The target is an ester cyclase from Sphingomonadaceae.

Target sequence: MSDLESIYRRYLAQCNERKFDELGEFMHDQLQLNGKAISRAGFADRLHSLIDAVPDFRWDLIDLVSSGCKLAVRNRTSGTPRTQWQGVEPNGNSVAVTELVFYTYRDGKIAEIWVLFDLAAIRAQLS

Starting binder sequence: MTVEELLEEAERLLAKLAGPGFARLAVELMRRMPPEEIREMVEFLRSNAEEEELGDPDGDDSNS

This is the structural model for those sequences.
Amino acid sequence: MSDLESIYRRYLAQCNERKFDELGEFMHDQLQLNGKAISRAGFADRLHSLIDAVPDFRWDLIDLVSSGCKLAVRNRTSGTPRTQWQGVEPNGNSVAVTELVFYTYRDGKIAEIWVLFDLAAIRAQLS
Amino acid sequence: MTVEELLEEAERLLAKLAGPGFARLAVELMRRMPPEEIREMVEFLRSNAEEEELGDPDGDDSNS
């Protein structure tokens, strides 16, 4: 298991435990999210908003590959939206979709994140 | 399209978005996915490339 893999598994466990205000071990104060600057606090706010909309949301790690300071991850994400999420109204159904996430680490902490998820699959499952 | 053609397109789209190093790693991961999931992900990448940059999840409502 690579150092980044073990670090990521601990990070993901913290996310599943909703410890979003305790991510300083894993990410810089300032980082890039999908090409835009964001603070760690701002990123945590996004995660809180996600859980507000989808209280039972969870990330399940399926696969990952790493090269140098970069990590690519495939997660199964799932939950039951309770309010509008990703522009889609809830209908009582659960969703489960693939998420691809790509990280650049700098000095052992996340500096850059790109998140891709299958919005069409979310819409289909909630229709 | 074949799986290889889909992966080549994904690499091109991802390289434009986030650079070739990111794209190669992403495709390495995508190759491990079932073919149907690869197709769905490429369709997603095409859609996002046509509208706005990937990674503004709160702003994707402009797509509706």

All structures and binding outcomes here are predictions from modeled target–binder complexes, not measurements.

The first mutant, L45K with L54Y, shows essentially unchanged predicted binding. Both replacements remove leucines from the binder's third helix, introducing a charge and an aromatic ring. Neither this mutant nor the starting design can be placed reliably on the target, so there are no contacts to compare, and the starting design remains the baseline.

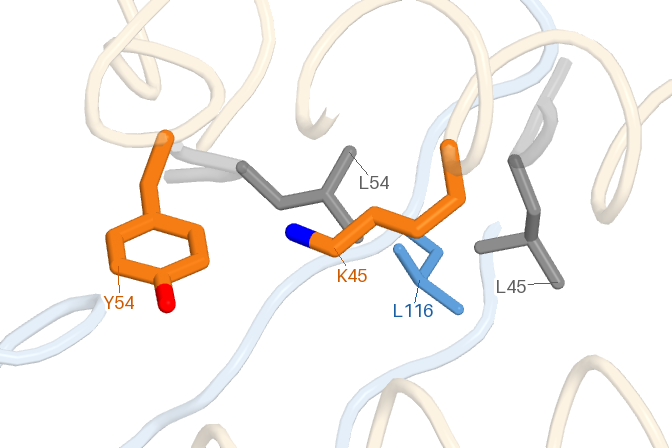
L45K and L54Y near target Leu116, with old side chains in gray, new ones in orange and target residues in blue. Dashes in these pictures mark polar contacts in a single prediction; a bond that most other predictions lack is treated as absent in the text.

With L14H and E28R in place, the binder is expected to bind about as before. Its first helix gains a more polar residue and its second undergoes a charge reversal, but the complex remains undefined. Neither replacement is kept.

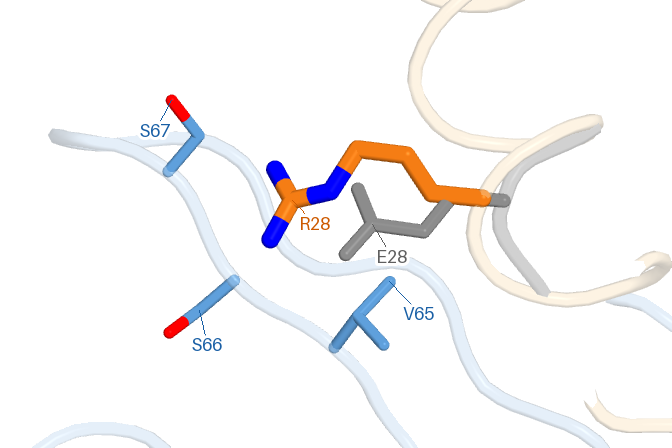
E28R beside target Val65, Ser66 and Ser67.

Following F22I, R32N and M41I, the binder is predicted to bind about as tightly as the baseline. Removing a ring and a positive charge from its second helix, and adding a branched side chain to its third, yields no dependable binding mode. The baseline stands.

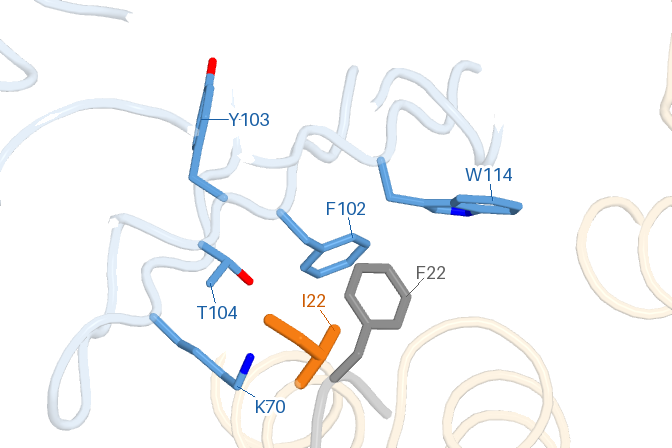
F22I with target Lys70, Phe102, Tyr103, Thr104 and Trp114.

In the mutant combining L14I, A18K and E37R, computed binding stays at much the same level. The replacements fall in the binder's first helix, the following loop and the third helix. The added positive charge does not settle it onto the target, and all three are dropped.

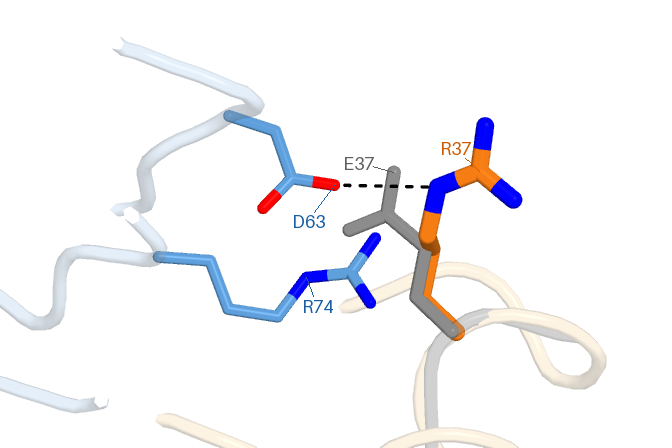
E37R near target Asp63 and Arg74, with the old binder laid onto the new pose.

Relative to the baseline, E28S with E40R seems to favor complex formation strongly in the model. A defined complex now appears, in which Ser28 of the binder's second helix grazes target Val65 and Arg40 of its third helix lies at the edge of target Asp118. Such light contacts hardly explain so large a gain. Exchanging an acid for a base near Asp118 may relieve repulsion, although neither replacement is tested alone. This mutant becomes the baseline.

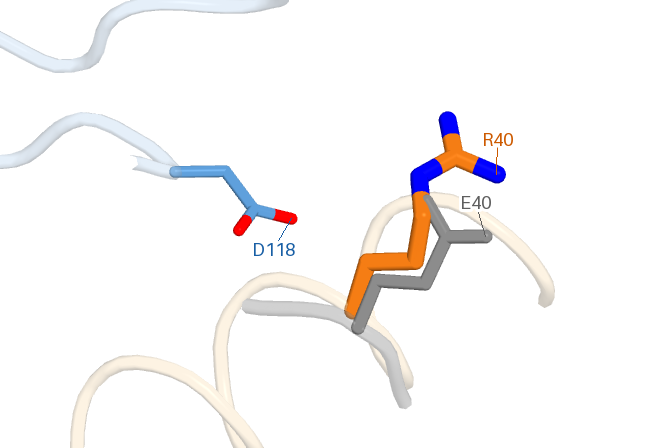
E40R next to target Asp118.

The R32Y, D56P and S64A variant shows far poorer predicted binding, and its position on the target becomes uncertain. In the baseline, binder Arg32 forms a salt bridge with target Asp63 and rests against Val65; tyrosine cannot supply that charge pairing. In the binder's tail, Asp56 only brushes target Arg46, while Ser64 hydrogen-bonds through its backbone to target Tyr11. The salt bridge is the most obvious loss, but the tail replacements may contribute. None is retained.

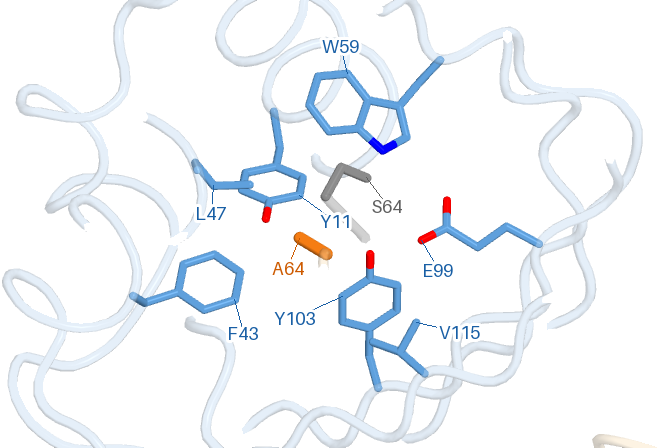
S64A among target residues including Tyr11, Phe43, Trp59 and Tyr103.

With L25H, D60H and S64I, the binder plausibly binds much worse, as the model no longer finds a settled complex. Baseline Leu25, in the second helix, lies across target Val65, Ser66, Lys70, Leu71 and Ala72, on two neighboring strands. A polar imidazole is probably a poor substitute on this partly nonpolar surface. The binder also changes at Asp60, which skims target Gln86, and Ser64, the partner of target Tyr11, so the cause is not isolated. The baseline is unchanged.

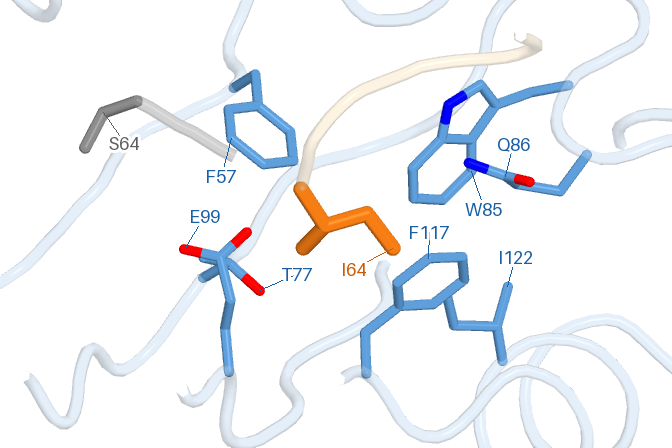
S64I with target residues including Phe57, Trp85 and Phe117, the variant laid onto the earlier design's pose.

Following R32P and M41R, the binder is predicted to bind far less tightly, with no reliable placement. Proline removes the salt bridge to target Asp63 and is likely to distort the binder's second helix. Arginine puts a charge where binder Met41 meets target Leu100 and Leu116, a nonpolar pair. Either could account for the loss, and both are discarded.

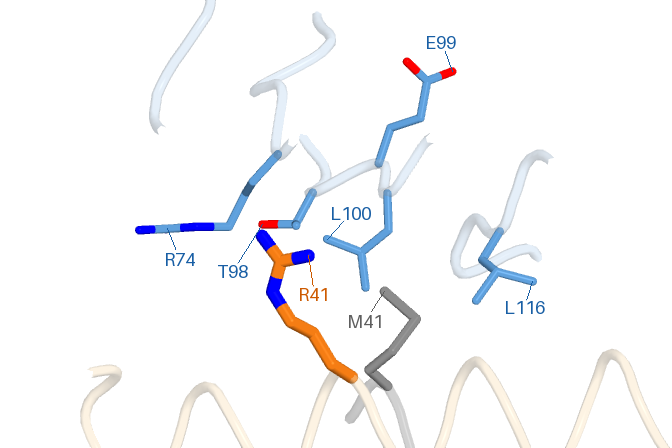
M41R near target Arg74, Leu100 and Leu116, the variant laid onto the earlier design's pose.

In the mutant carrying L29N, F44I and G55D, modeled binding is greatly diminished and the complex loses definition. Binder Leu29 normally spans target Asp63 to Val65 and Ala72 to Arg74, a broad footing that a shorter, polar asparagine probably cannot maintain. Isoleucine offers less surface than binder Phe44, which covers target Leu116 and Phe117. Aspartate also restricts the binder's loop at Gly55, close to target Asn34. The baseline is kept.

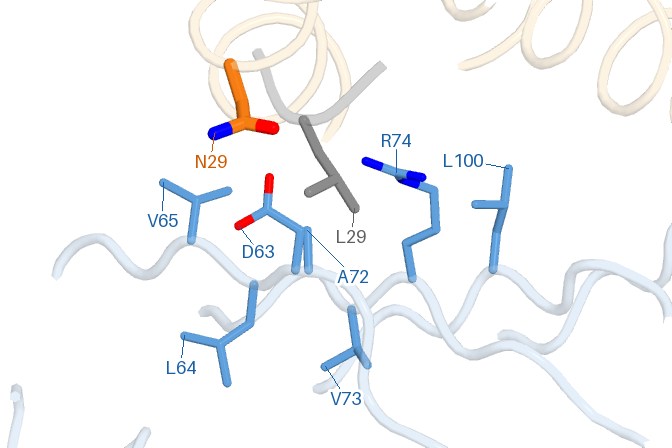
L29N with target Asp63 to Val65, Ala72 to Arg74, and Leu100.

Relative to the baseline, R40V, L45N and D58E seem to disfavor complex formation strongly, leaving no trustworthy modeled arrangement. The binder's third helix loses both the positive charge near target Asp118 and the leucine that leans on target Leu116. Binder Asp58 has only a marginal contact with target Gln86 and keeps its charge as glutamate, so the helix replacements are the likelier causes. None goes forward.

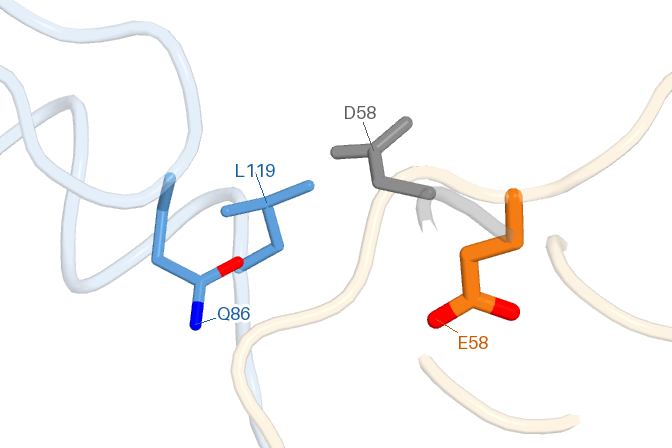
D58E near target Gln86 and Leu119, the variant laid onto the earlier design's pose.

The S28R, D61E and N63L variant shows better predicted binding. Binder Arg28 reaches beyond target Val65 to Ser66 and Ser67, though only lightly. In the tail, Glu61 stays loosely near target Arg46, exchanging faint contacts with Leu33 and Phe43 for one with Gln86. Binder Leu63 gives up the asparagine's contact with target Phe43 and grazes Leu50, Glu99 and Val115, while binder Leu29 slips off target Val65. Longer reach and a more hydrophobic tail may help, but these weak contacts offer no clear explanation. All three replacements enter the baseline.

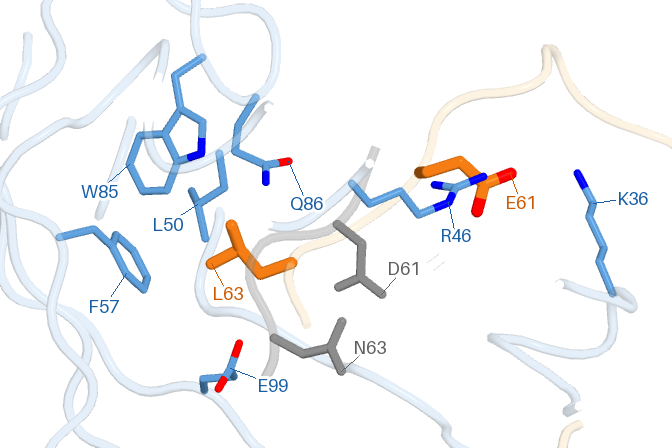
N63L and D61E with target residues including Arg46, Leu50, Gln86 and Glu99.

With L29M and D58N, the binder is expected to bind worse. Binder Met29 retains the leucine's partners on the target strands and adds Val65, while position 58 has no persistent target contact as either residue. Elsewhere, binder Phe44 loses target Leu119. The local contacts do not explain the decline, although methionine's greater flexibility could carry a cost. The baseline stays.

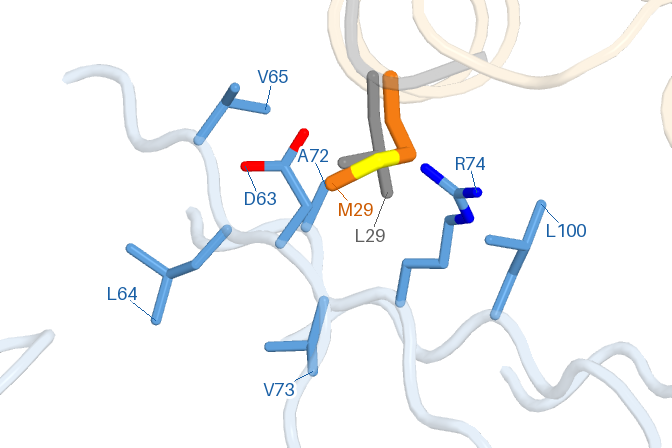
L29M against target Asp63 to Val65, Ala72 to Arg74, and Leu100.

Following L17R, A18P and P34A, the binder is predicted to bind more tightly. In the loop after its first helix, Arg17 preserves the leucine's contact with target Trp114 and adds a hydrogen bond to the backbone of target Asn34. Binder Pro18 meets target Phe102 as well as Trp114; proline suits aromatic faces and may stiffen the loop. Binder Ala34 relinquishes the proline's slight contact with target Arg74.

The effects extend along the binder: Leu14 gains target Phe102, Leu25 gains Ser67, and Arg28 hydrogen-bonds to the backbone of Ser66. Meanwhile, binder Phe22 leaves target Glu112, and Met30 and Met33 leave Leu100. The improvement cannot be assigned to one replacement, and all three join the baseline.

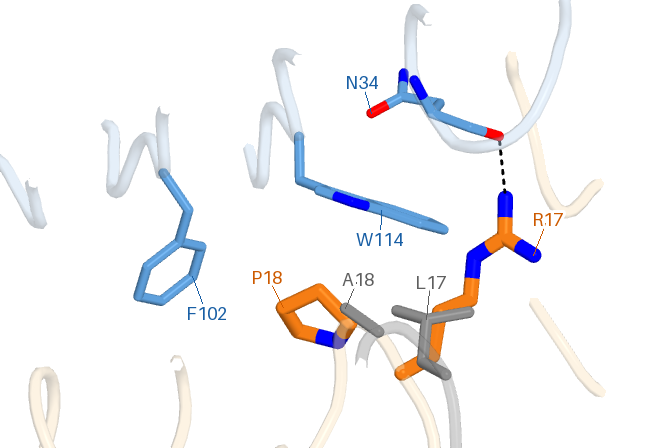
L17R and A18P beside target Asn34, Phe102 and Trp114.

In the mutant with P18W, L45N and E51Q, computed binding is sharply diminished. Binder Trp18 extends from target Phe102 and Trp114 to Tyr103, Thr104 and Glu112, but the binder shifts. Its Arg17 loses the hydrogen bond to target Asn34, its Phe22 moves from Tyr103 and Trp114 to Leu71 and Ala72, and its Met30 regains Leu100. The bulky indole may be displacing its neighbors. In the third helix, Asn45 sits against target Leu116, where leucine made only light contact, and neutral Gln51 loses the glutamate's salt bridge to target Arg123. The baseline is retained.

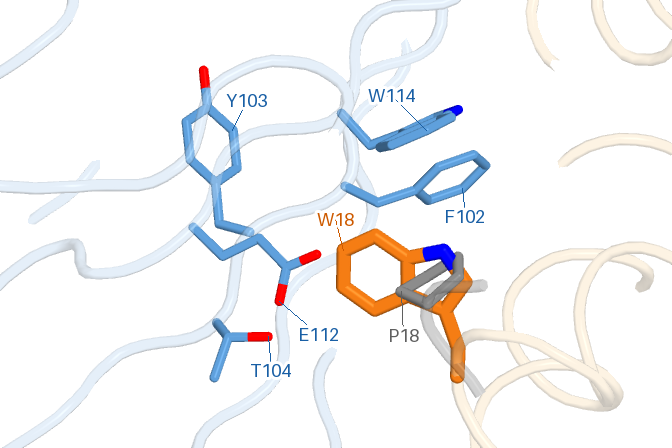
P18W with target Phe102, Tyr103, Thr104, Glu112 and Trp114, the old binder laid onto the new pose.

Relative to the baseline, R17L, L29M and S62I seem to disfavor the modeled complex. Binder Leu17 still meets target Trp114, but its side chain cannot hydrogen-bond to Asn34. Binder Met29 lacks the leucine's contacts with target Leu64 and Ala72, and Arg28 loses its bond to target Ser66. There are gains: binder Ile62 reaches target Trp85 and Phe117, where serine only skirted Arg46 and Leu50, Met41 contacts target Leu100, and Ser64 bonds to target Glu99. These apparently do not compensate, and the mutant is set aside.

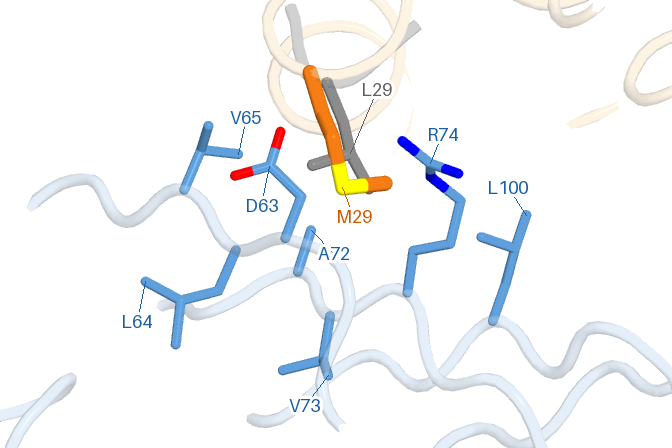
L29M surrounded by target residues including Leu64, Val65, Ala72 and Arg74.

The R28L, F44N and L63N variant shows poorer predicted binding. Binder Leu28 merely brushes target Val65 and loses the hydrogen bond to Ser66. Binder Asn44 trades the phenyl ring's coverage of target Leu116, Phe117 and Asp118 for a hydrogen bond to the Phe117 backbone, and binder Asn63 abandons target Leu50 for a faint contact with Arg46. Binder Phe22, Leu25 and Leu29 each lose a partner, despite new contacts with target Thr98, Leu100 and Thr104. The new polar contacts probably do not repay the lost nonpolar burial, and the baseline holds.

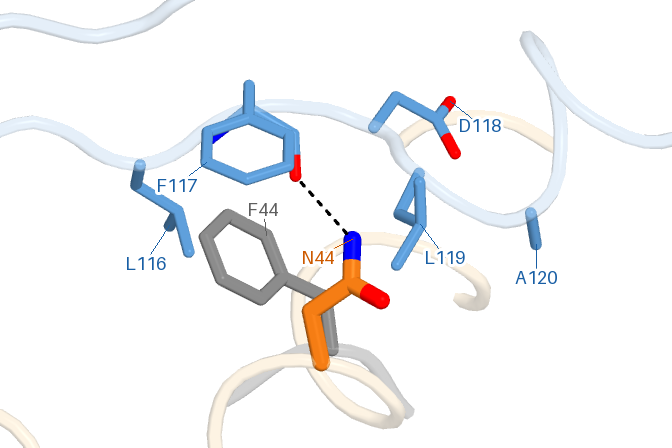
F44N beside target Leu116 to Ala120, with the old binder laid onto the new pose.

With F44I and S64V, the binder plausibly binds worse, according to the model. Binder Ile44 keeps target Leu116 and Asp118 but misses Phe117, suggesting that the larger ring fits better. Binder Val64 meets target Trp59 but lacks the serine's backbone hydrogen bond, which in this baseline goes to target Tyr103. Binder Glu37 gains a salt bridge to target Arg74, and Phe22 and Met30 add contacts, while Pro18, Leu25 and Arg32 lose close contact with target Phe102, Ser67 and Asp63, respectively. Neither replacement is adopted.

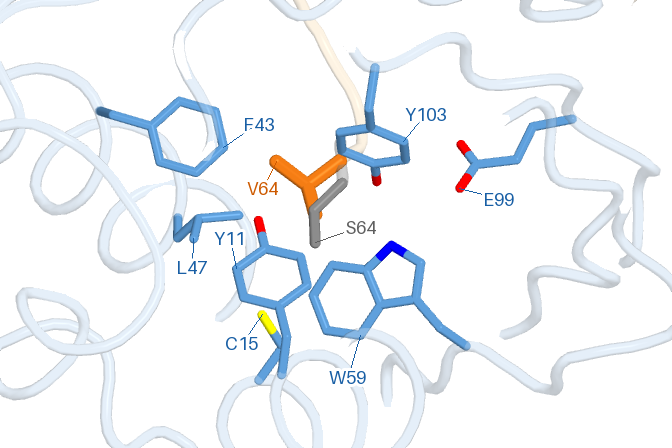
S64V among target residues including Tyr11, Trp59, Glu99 and Tyr103.

Following L14I, L29Y and N48Q, the binder is predicted to bind far less tightly and can no longer be positioned with confidence. Tyrosine may be too large for the site that binder Leu29 fills between the target strands. The other replacements are more conservative, but they also alter contacts, those of binder Leu14 with target Phe102 and binder Asn48 with target Leu116. The baseline remains in place.

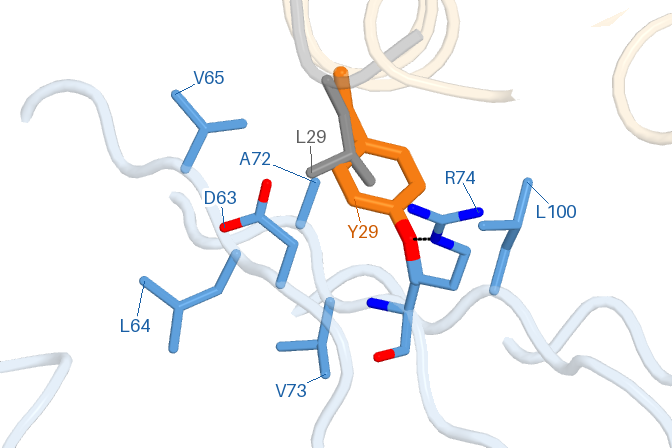
L29Y with target Asp63 to Val65, Ala72 to Arg74, and Leu100.

The best design overall is the baseline established by L17R, A18P and P34A. It also carries E28R (by way of serine), E40R, D61E and N63L, and it forms a confidently modeled complex with far better predicted binding than the starting design.

Final binder sequence: MTVEELLEEAERLLAKRPGPGFARLAVRLMRRMAPEEIRRMVEFLRSNAEEEELGDPDGDESLS

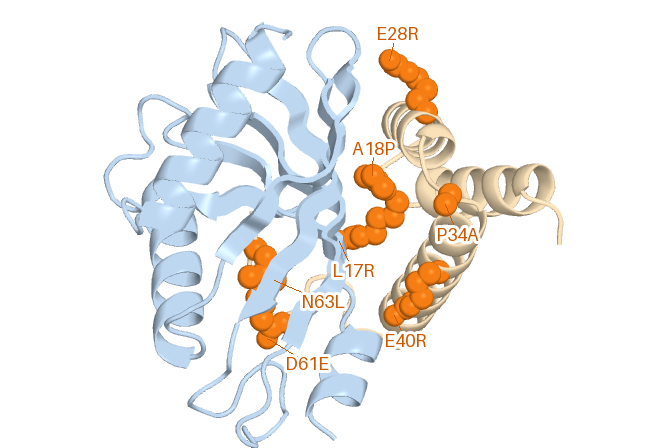
The whole final complex, with the target in pale blue, the binder in pale orange and side chains that differ from the start as orange spheres.

For this target, the predictions favor a binder that lays nonpolar side chains across the exposed strands. Binder Leu25 and Leu29 cover the region around target Val65 and Ala72; Leu14, Pro18, Phe22 and Ala26 gather around target Phe102, with Pro18 and Phe22 also meeting Trp114; and Phe44 covers target Leu116 and Phe117. Size appears to matter, with leucine preferred at binder position 29, a compact residue at 18 and an aromatic ring at 44.

Around these contacts, the models favor long, charged side chains with specific partners. Binder Arg32 and Arg40 pair with target Asp63 and Asp118, binder Glu51 pairs with target Arg123, and binder Arg17 and Arg28 reach the target backbone at Asn34 and Ser66. In the tail, Leu63 rests on target Leu50, and every mutant that replaces Ser64 fares worse.

The predictions argue against polar residues at binder positions 25, 29 and 44, a charge at 41, methionine or tyrosine at 29, tryptophan at 18, and loss of the salt bridges. Because every mutant combines replacements, these preferences remain inferences, and additional contacts at one position do not by themselves imply better predicted binding.